# Reading a minibinder's interface, mutant by mutant

Our target is the UPF0235 protein EKL02_04625 from Burkholderiales.

Target sequence: MSRKEGKPATACLRLQVQVMPNAKRTGVAGMHGDALKIRLQAQPVEGKANEALVRFVADALALPKSAVAVSHGATSRRKLLEIVAPGMTTESVREALLARANAE

Starting minibinder sequence: MSVEEDVREIERELRELPESLREVRAQLMSIVKKALRIRKNKRELKLMYAVAKARYRGTEENVREEGMDPREAEQVLRVLRLIMRMIERMIREQ

Every structure and binding effect here is predicted by computation, not measured.

## The binder's third helix and the target's C-terminal end

We begin with E44A, at a binder glutamate that only grazes target R100. This mutation tends to worsen predicted binding sharply. The mutant has no reliably modelled position on the target, and so faint a contact does not explain so large a loss.

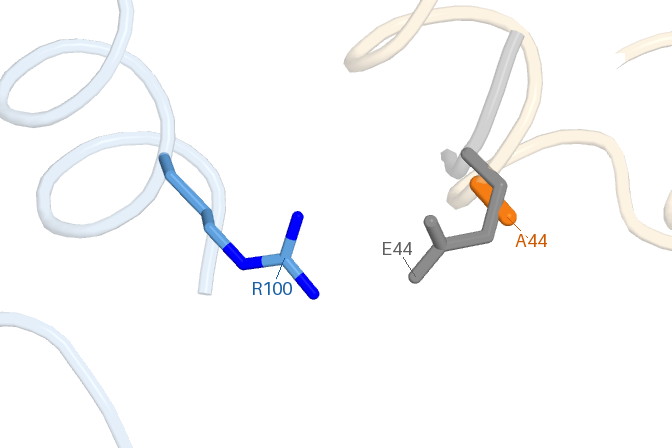
E44A beside target R100, with the old side chain gray, the new one orange and the target's residues blue. The close-ups each come from a single predicted structure, whose polar contacts are dashed; some don't hold up in repeat predictions, and the text doesn't count them.

Next door, R43P replaces an arginine that brushes target R100, A103 and E104. As far as predicted binding goes, R43P is highly detrimental. The proline makes no lasting contact, and since it lacks a backbone NH, it may disturb the binder's third helix.

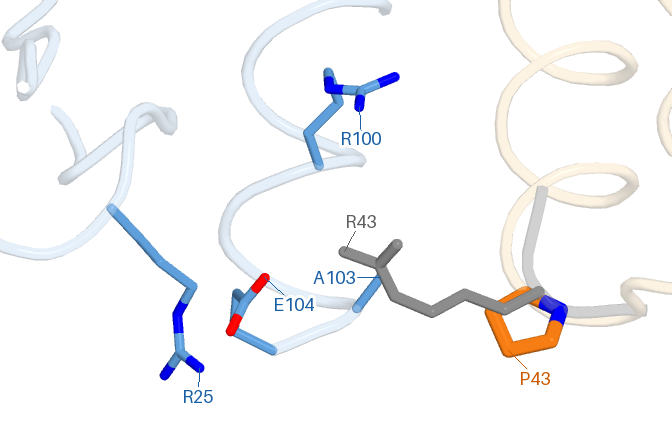
R43P with target R25, R100, A103 and E104.

Further along that helix, R57P replaces an arginine that forms a salt bridge with target E95. Predicted binding strength seems lower than for the best design so far, still our starting sequence. The bridge disappears, and nearby binder contacts with target G87 and T89 rearrange. Both the missing charge and a strained backbone could contribute.

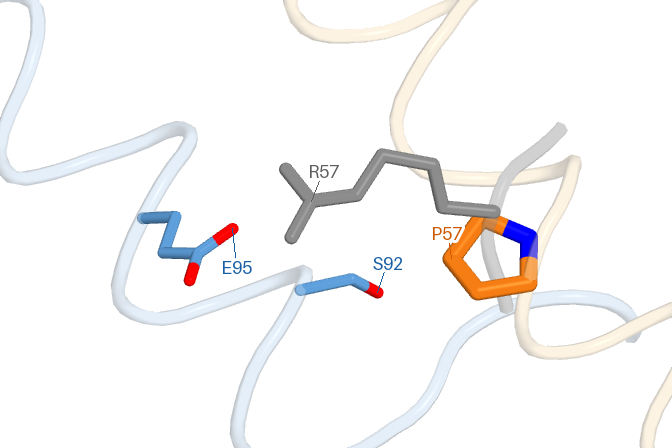
R57P with target S92 and E95.

Now we pair E44I with A54R. Binder E44 grazes target R100, while A54 rests against target S92 and hydrogen-bonds to it through the backbone. All told, this mutant is predicted to bind far more weakly. No dependable arrangement emerges. Arginine may crowd the alanine's snug site, but either mutation could be responsible.

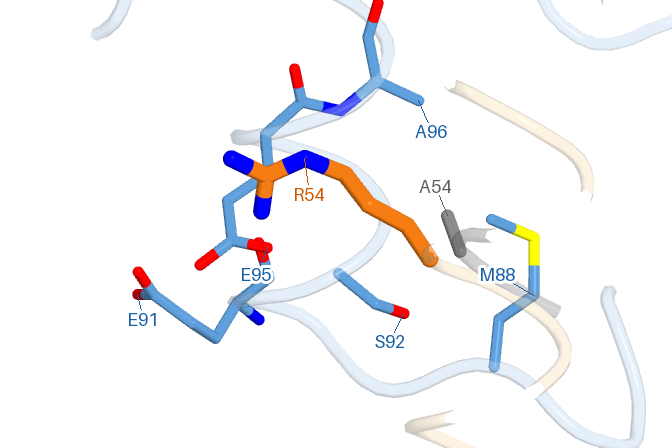
A54R laid onto the earlier design's pose, near target M88, S92 and E95.

Consider R55W with R57K. Binder R55 hydrogen-bonds to the backbone of target P86 and leans on M88, while binder R57 pairs with target E95. These mutations tend to worsen predicted binding. Lysine keeps the salt bridge and tryptophan still meets M88, so suspicion falls on the lost hydrogen bond, though neither mutation is tested alone.

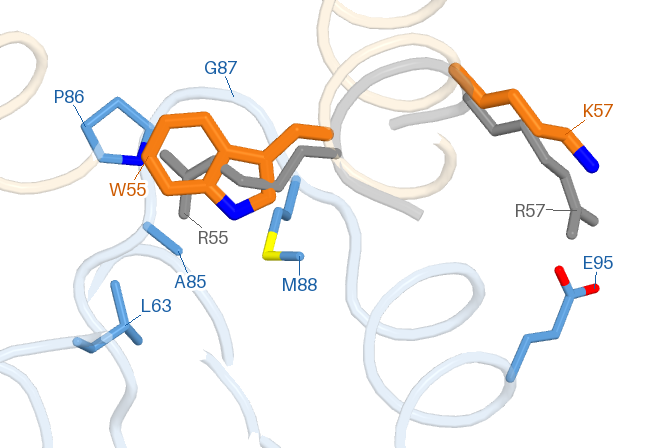
R55W and R57K with target P86, M88 and E95.

## Across the face, from target D59 to R100

K34D and M48F come together. Binder K34 forms a salt bridge with target D59 and hydrogen-bonds to its backbone, and binder M48 lies against target A62. For predicted binding, the pair is strongly detrimental. The binder sits differently, with D34 hydrogen-bonding to target S66 and F48 against target P64. Repulsion between the new aspartate and D59 plausibly helps displace it.

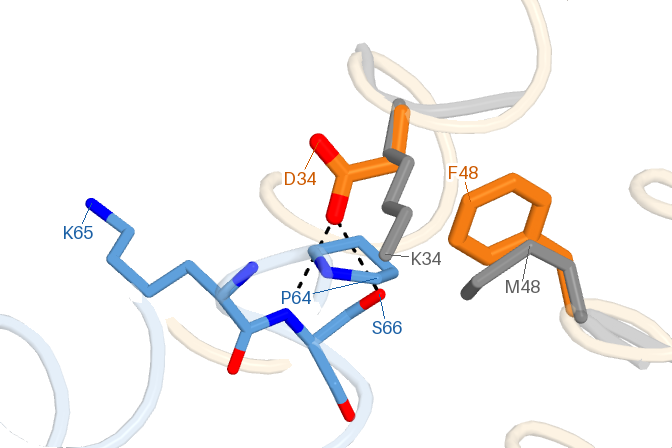
K34D and M48F near target P64, K65 and S66, with the old binder laid onto the new pose.

Next come Q27W and N62E. Binder Q27 touches target L63 and hydrogen-bonds to the backbone of V84, while binder N62 skims target G87, M88 and T89. Computed binding strength is far below that of the best design so far. The mutant's placement is uncertain. Tryptophan may be too bulky for the glutamine's site, though the added charge could matter too.

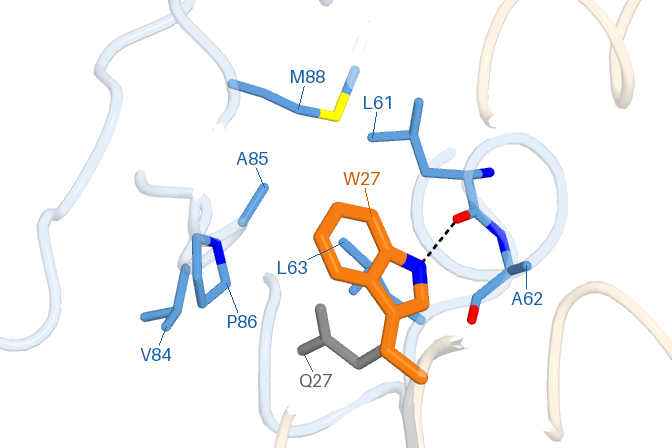
Q27W among target L63, V84, P86 and M88.

E44N with R57N puts neutral amides where the binder grazes target R100 and bridges to target E95. All told, the mutant is expected to bind much more weakly. It finds no convincing docking position. Asparagine cannot form a salt bridge, which may contribute, but remember that changing binder position 44 alone is already costly.

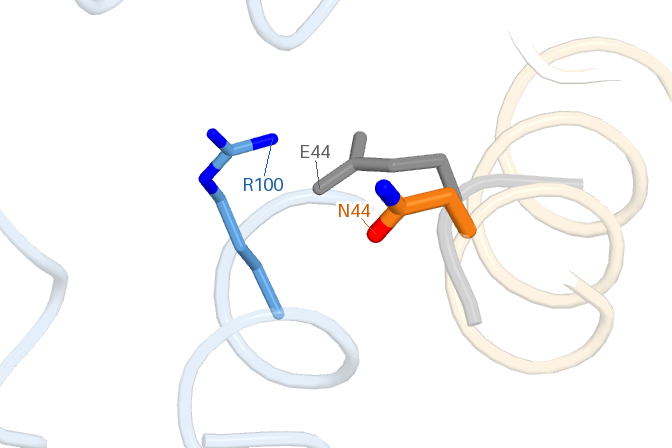
E44N beside target R100.

Consider L47K, at a binder leucine that lies across target A99 and R100. It tends to worsen predicted binding greatly. The lysine still touches R100 and even gains a salt bridge with target E104, but it brings its positive charge close to the arginine's. That repulsion, with the loss of a hydrophobic side chain, probably outweighs the new bridge.

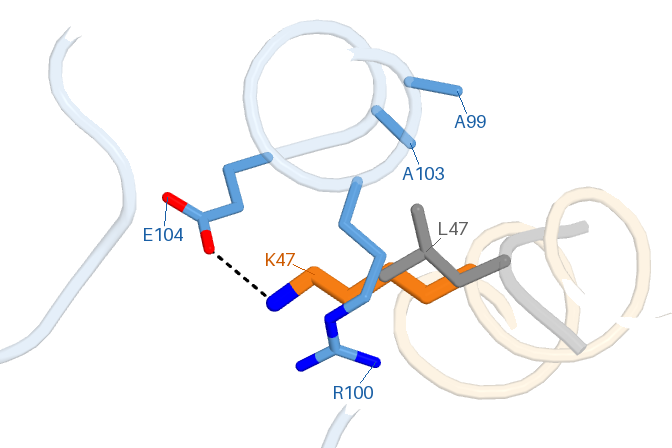
L47K with target A99, R100, A103 and E104.

M48V and V51G shrink binder residues that rest on target A62 and L61, respectively. As far as modelled binding goes, the combination is very detrimental. No clear bound arrangement remains. Glycine has no side chain to cover L61 and tends to loosen helices, a likely cause that we cannot separate from M48V.

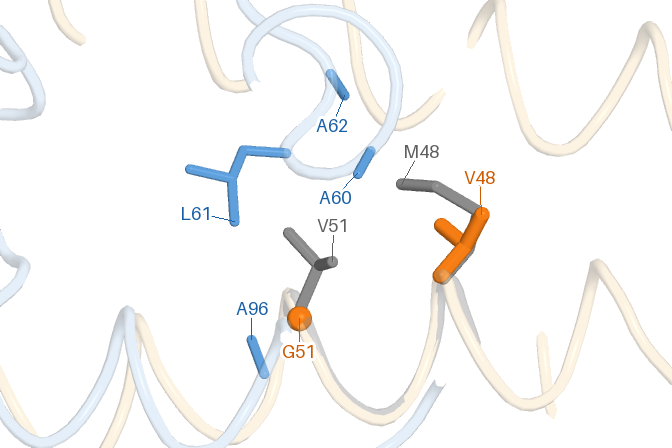
V51G and M48V laid onto the earlier design's pose, near target L61 and A62.

Now take L47P and A54V, where the binder meets target A99 and R100 through its leucine and target S92 through its alanine. Predicted binding strength seems much lower than for the best design so far. The complex cannot be modelled with confidence. Proline may kink the helix, and branched valine may fit poorly where the chains come close.

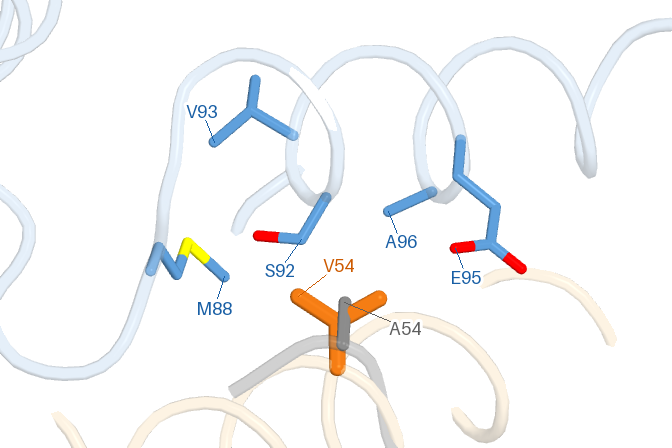
A54V with target M88, S92, E95 and A96.

Q27K with V51L changes the binder glutamine that meets target L63 and V84, and the valine on target L61. All told, this mutant is computed to bind far more weakly. Its position on the target is unresolved. Lysine may not reproduce the glutamine's hydrogen bond, and leucine, though still hydrophobic, may have an unsuitable shape.

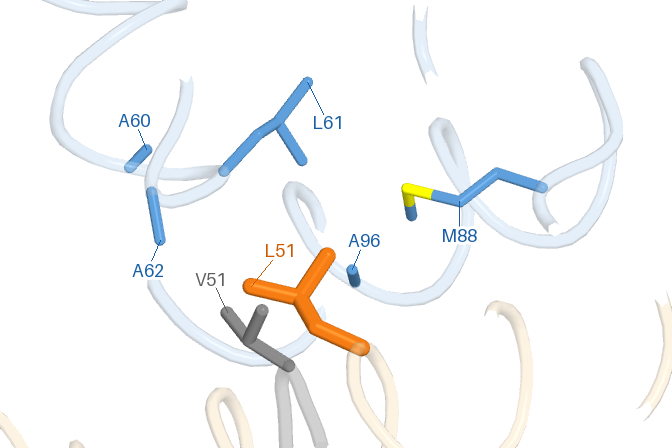
V51L with target L61, A62, M88 and A96.

Consider K34E with E61Q, at the binder lysine paired with target D59 and the glutamate resting on target T89. Together they tend to worsen predicted binding severely. No trustworthy placement appears. Both mutants with an acid at binder position 34 fare badly, which fits repulsion from D59, although each carries a second mutation.

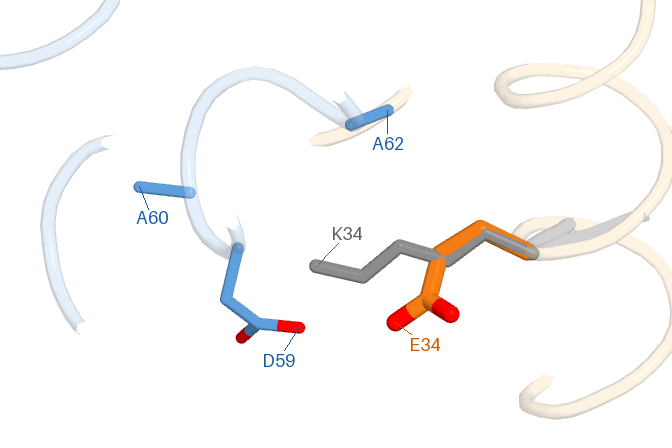
K34E laid onto the earlier design's pose, near target D59, A60 and A62.

## In and around the target's V84 to T89 loop

On the binder's second helix we have E23L and V24A. E23 scarcely reaches target V84, and V24 sits against target P86. As far as predicted binding goes, the pair is beneficial, and it becomes the best design so far. L23 now contacts target T10 and P86, while A24 only brushes P86. Leucine plausibly takes over the job of covering the proline's nonpolar ring, but we cannot divide the credit. Both mutations carry forward.

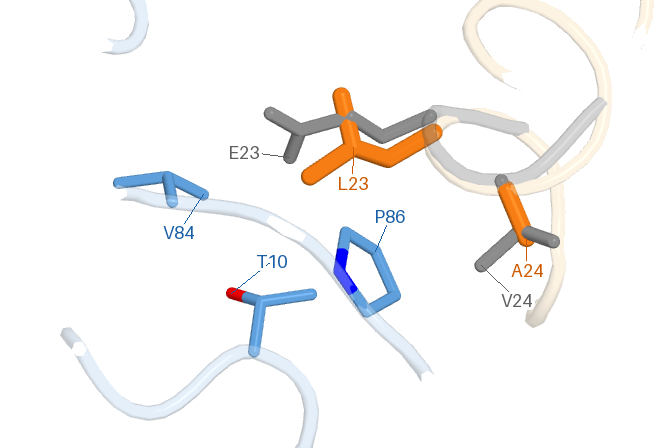
E23L and V24A with target T10, V84 and P86.

On that background, M48F and A54Y put aromatic rings where the binder meets target A62 and S92. Expected binding strength is far lower than for the best design so far. The mutant settles into no reliable position. Every larger residue tried at binder position 54 accompanies a loss, suggesting limited room, though none is tested alone.

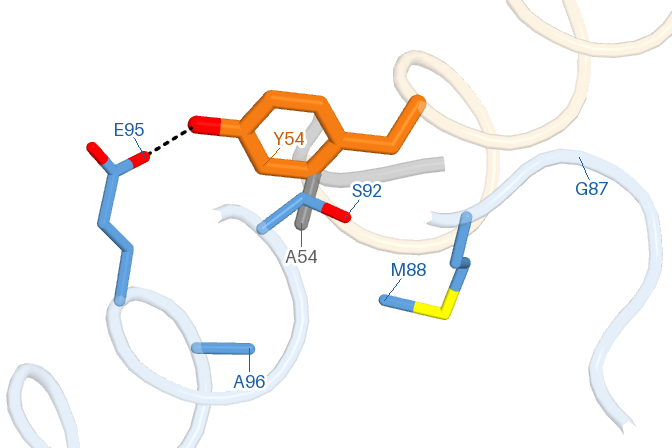
A54Y with target G87, M88, S92 and A96.

V51Y enlarges the binder valine that touches target L61. All told, the mutant is predicted to bind much more weakly. Yet the tyrosine contacts target L61, M88 and A96 and hydrogen-bonds to the L61 backbone. Meanwhile, binder M48 and A54 lose their packing against target A62 and S92, and binder K34 nears the like charge of target R100. The ring seems to gain contacts at its neighbours' expense.

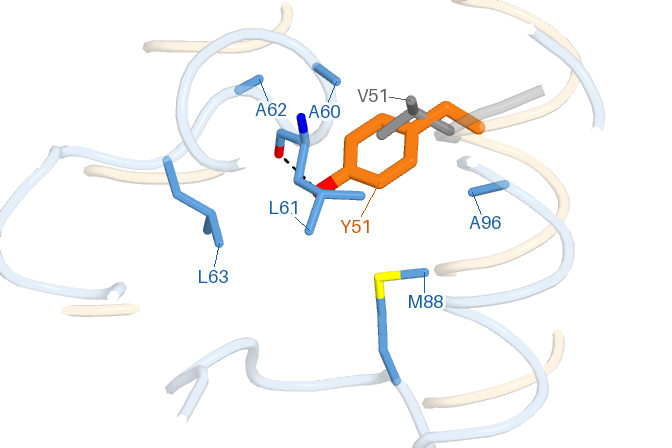
V51Y with target L61, A62, M88 and A96.

Consider N62L, at the binder asparagine that skims target G87, M88 and T89. It tends to improve predicted binding, and it joins the best design so far. Leucine settles against G87 and T89, probably giving the loop a better nonpolar surface to lie on. Binder E61 gains a hydrogen bond to T89, despite nearing the like charge of target E91, and binder A54 reaches target A96. A salt bridge that binder E44 has by now formed with target R100 is lost, so it appears dispensable.

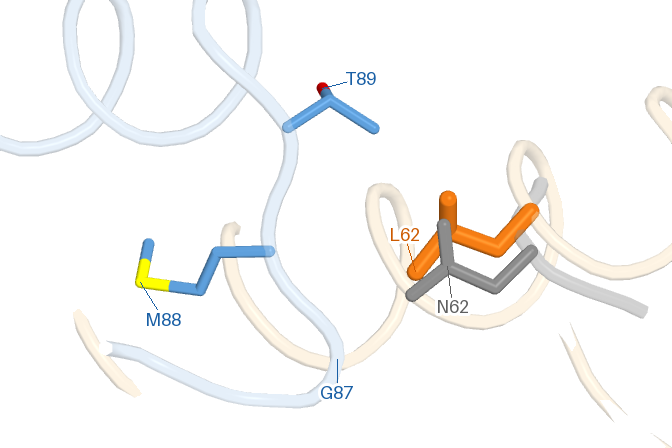
N62L with target G87, M88 and T89.

V76I and L80A lie on the binder's fourth helix, where neither original residue keeps contact with the target. Predicted binding strength seems higher than for the best design so far, and both mutations carry forward. The new residues make no lasting target contact either. Elsewhere, binder A24 closes onto target P86, binder A54 regains its hydrogen bond to target S92 while leaving A96, and binder E61 no longer crowds target E91. A subtle resettling of the helices could be responsible, but direct contacts do not explain the gain.

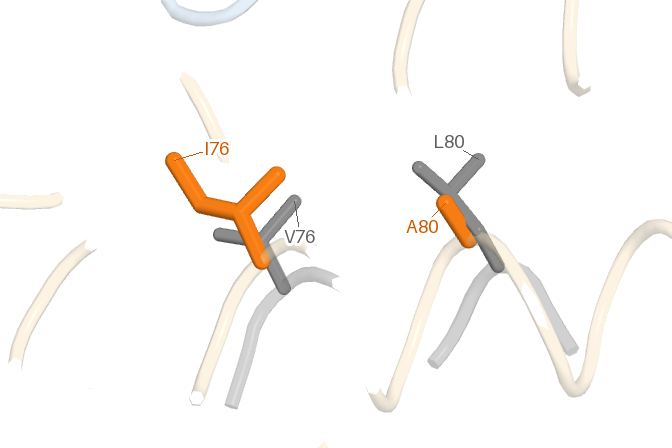
V76I and L80A, with no target residue close enough to be drawn.

G58D adds a side chain where a binder glycine lightly touches target G87, M88, T89 and S92. Computed binding strength is far lower than for the best design so far. The aspartate lies against M88 and T89 and hydrogen-bonds to S92 and the T89 backbone. But binder Q27 trades its hydrogen bond to target V84 for one to target L61, and binder A24 and L47 lose their packing on target P86 and A99. Filling this small space may lever the binder out of position.

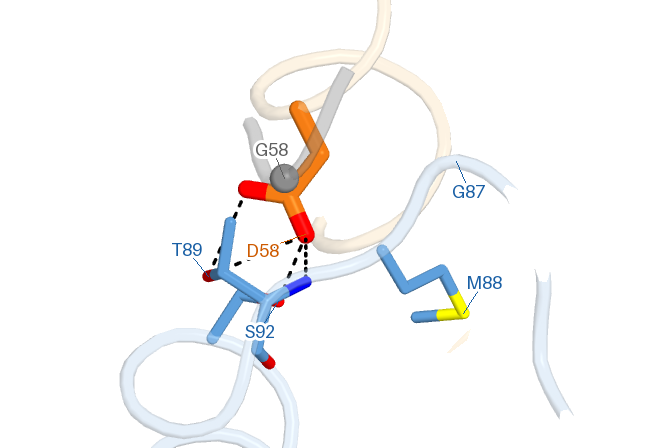
G58D with target G87, M88, T89 and S92.

## The interface as a whole

The best design overall carries E23L, V24A, N62L, V76I and L80A. It is predicted to bind far better than the start, with a confidently modelled interface.

Final sequence: MSVEEDVREIERELRELPESLRLARAQLMSIVKKALRIRKNKRELKLMYAVAKARYRGTEELVREEGMDPREAEQILRVARLIMRMIERMIREQ

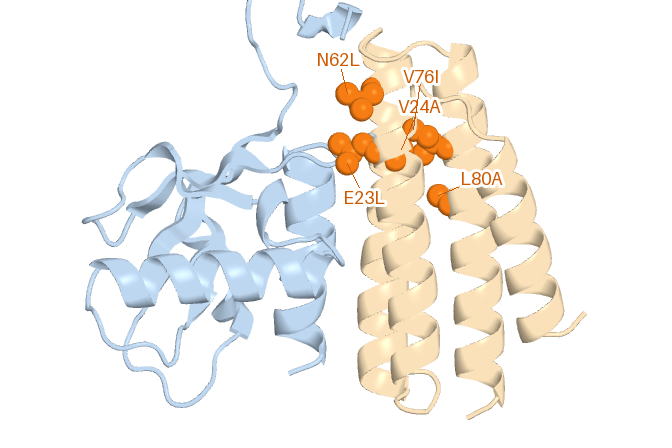
The whole final complex, with the target pale blue, the binder pale orange and side chains that differ from the start as orange spheres.

So what does this target want? The predictions favor nonpolar cover for its loop: binder L23 and A24 over target P86, and binder L62 against target G87 and T89. They also favor keeping hydrogen bonds to that loop, from binder Q27, R55 and T59 to the backbones of target V84, P86 and G87, and from binder E61 to target T89.

Around the loop, they favor a positive side chain at binder position 34 for target D59, a hydrophobic leucine at 47 for target A99 and R100, and a compact valine at 51 for target L61. Near target S92, the binder seems best kept small, with glycine at 58 and, less certainly, alanine at 54.

On the binder, the predictions argue against prolines in the third helix, an acid at 34, lysine at 47, and added bulk at 51, 54 or 58. They also favor leaving E44 alone, for reasons the contacts do not reveal. Above all, judge a new contact by what happens around it, because here an extra hydrogen bond or salt bridge can come with much weaker predicted binding.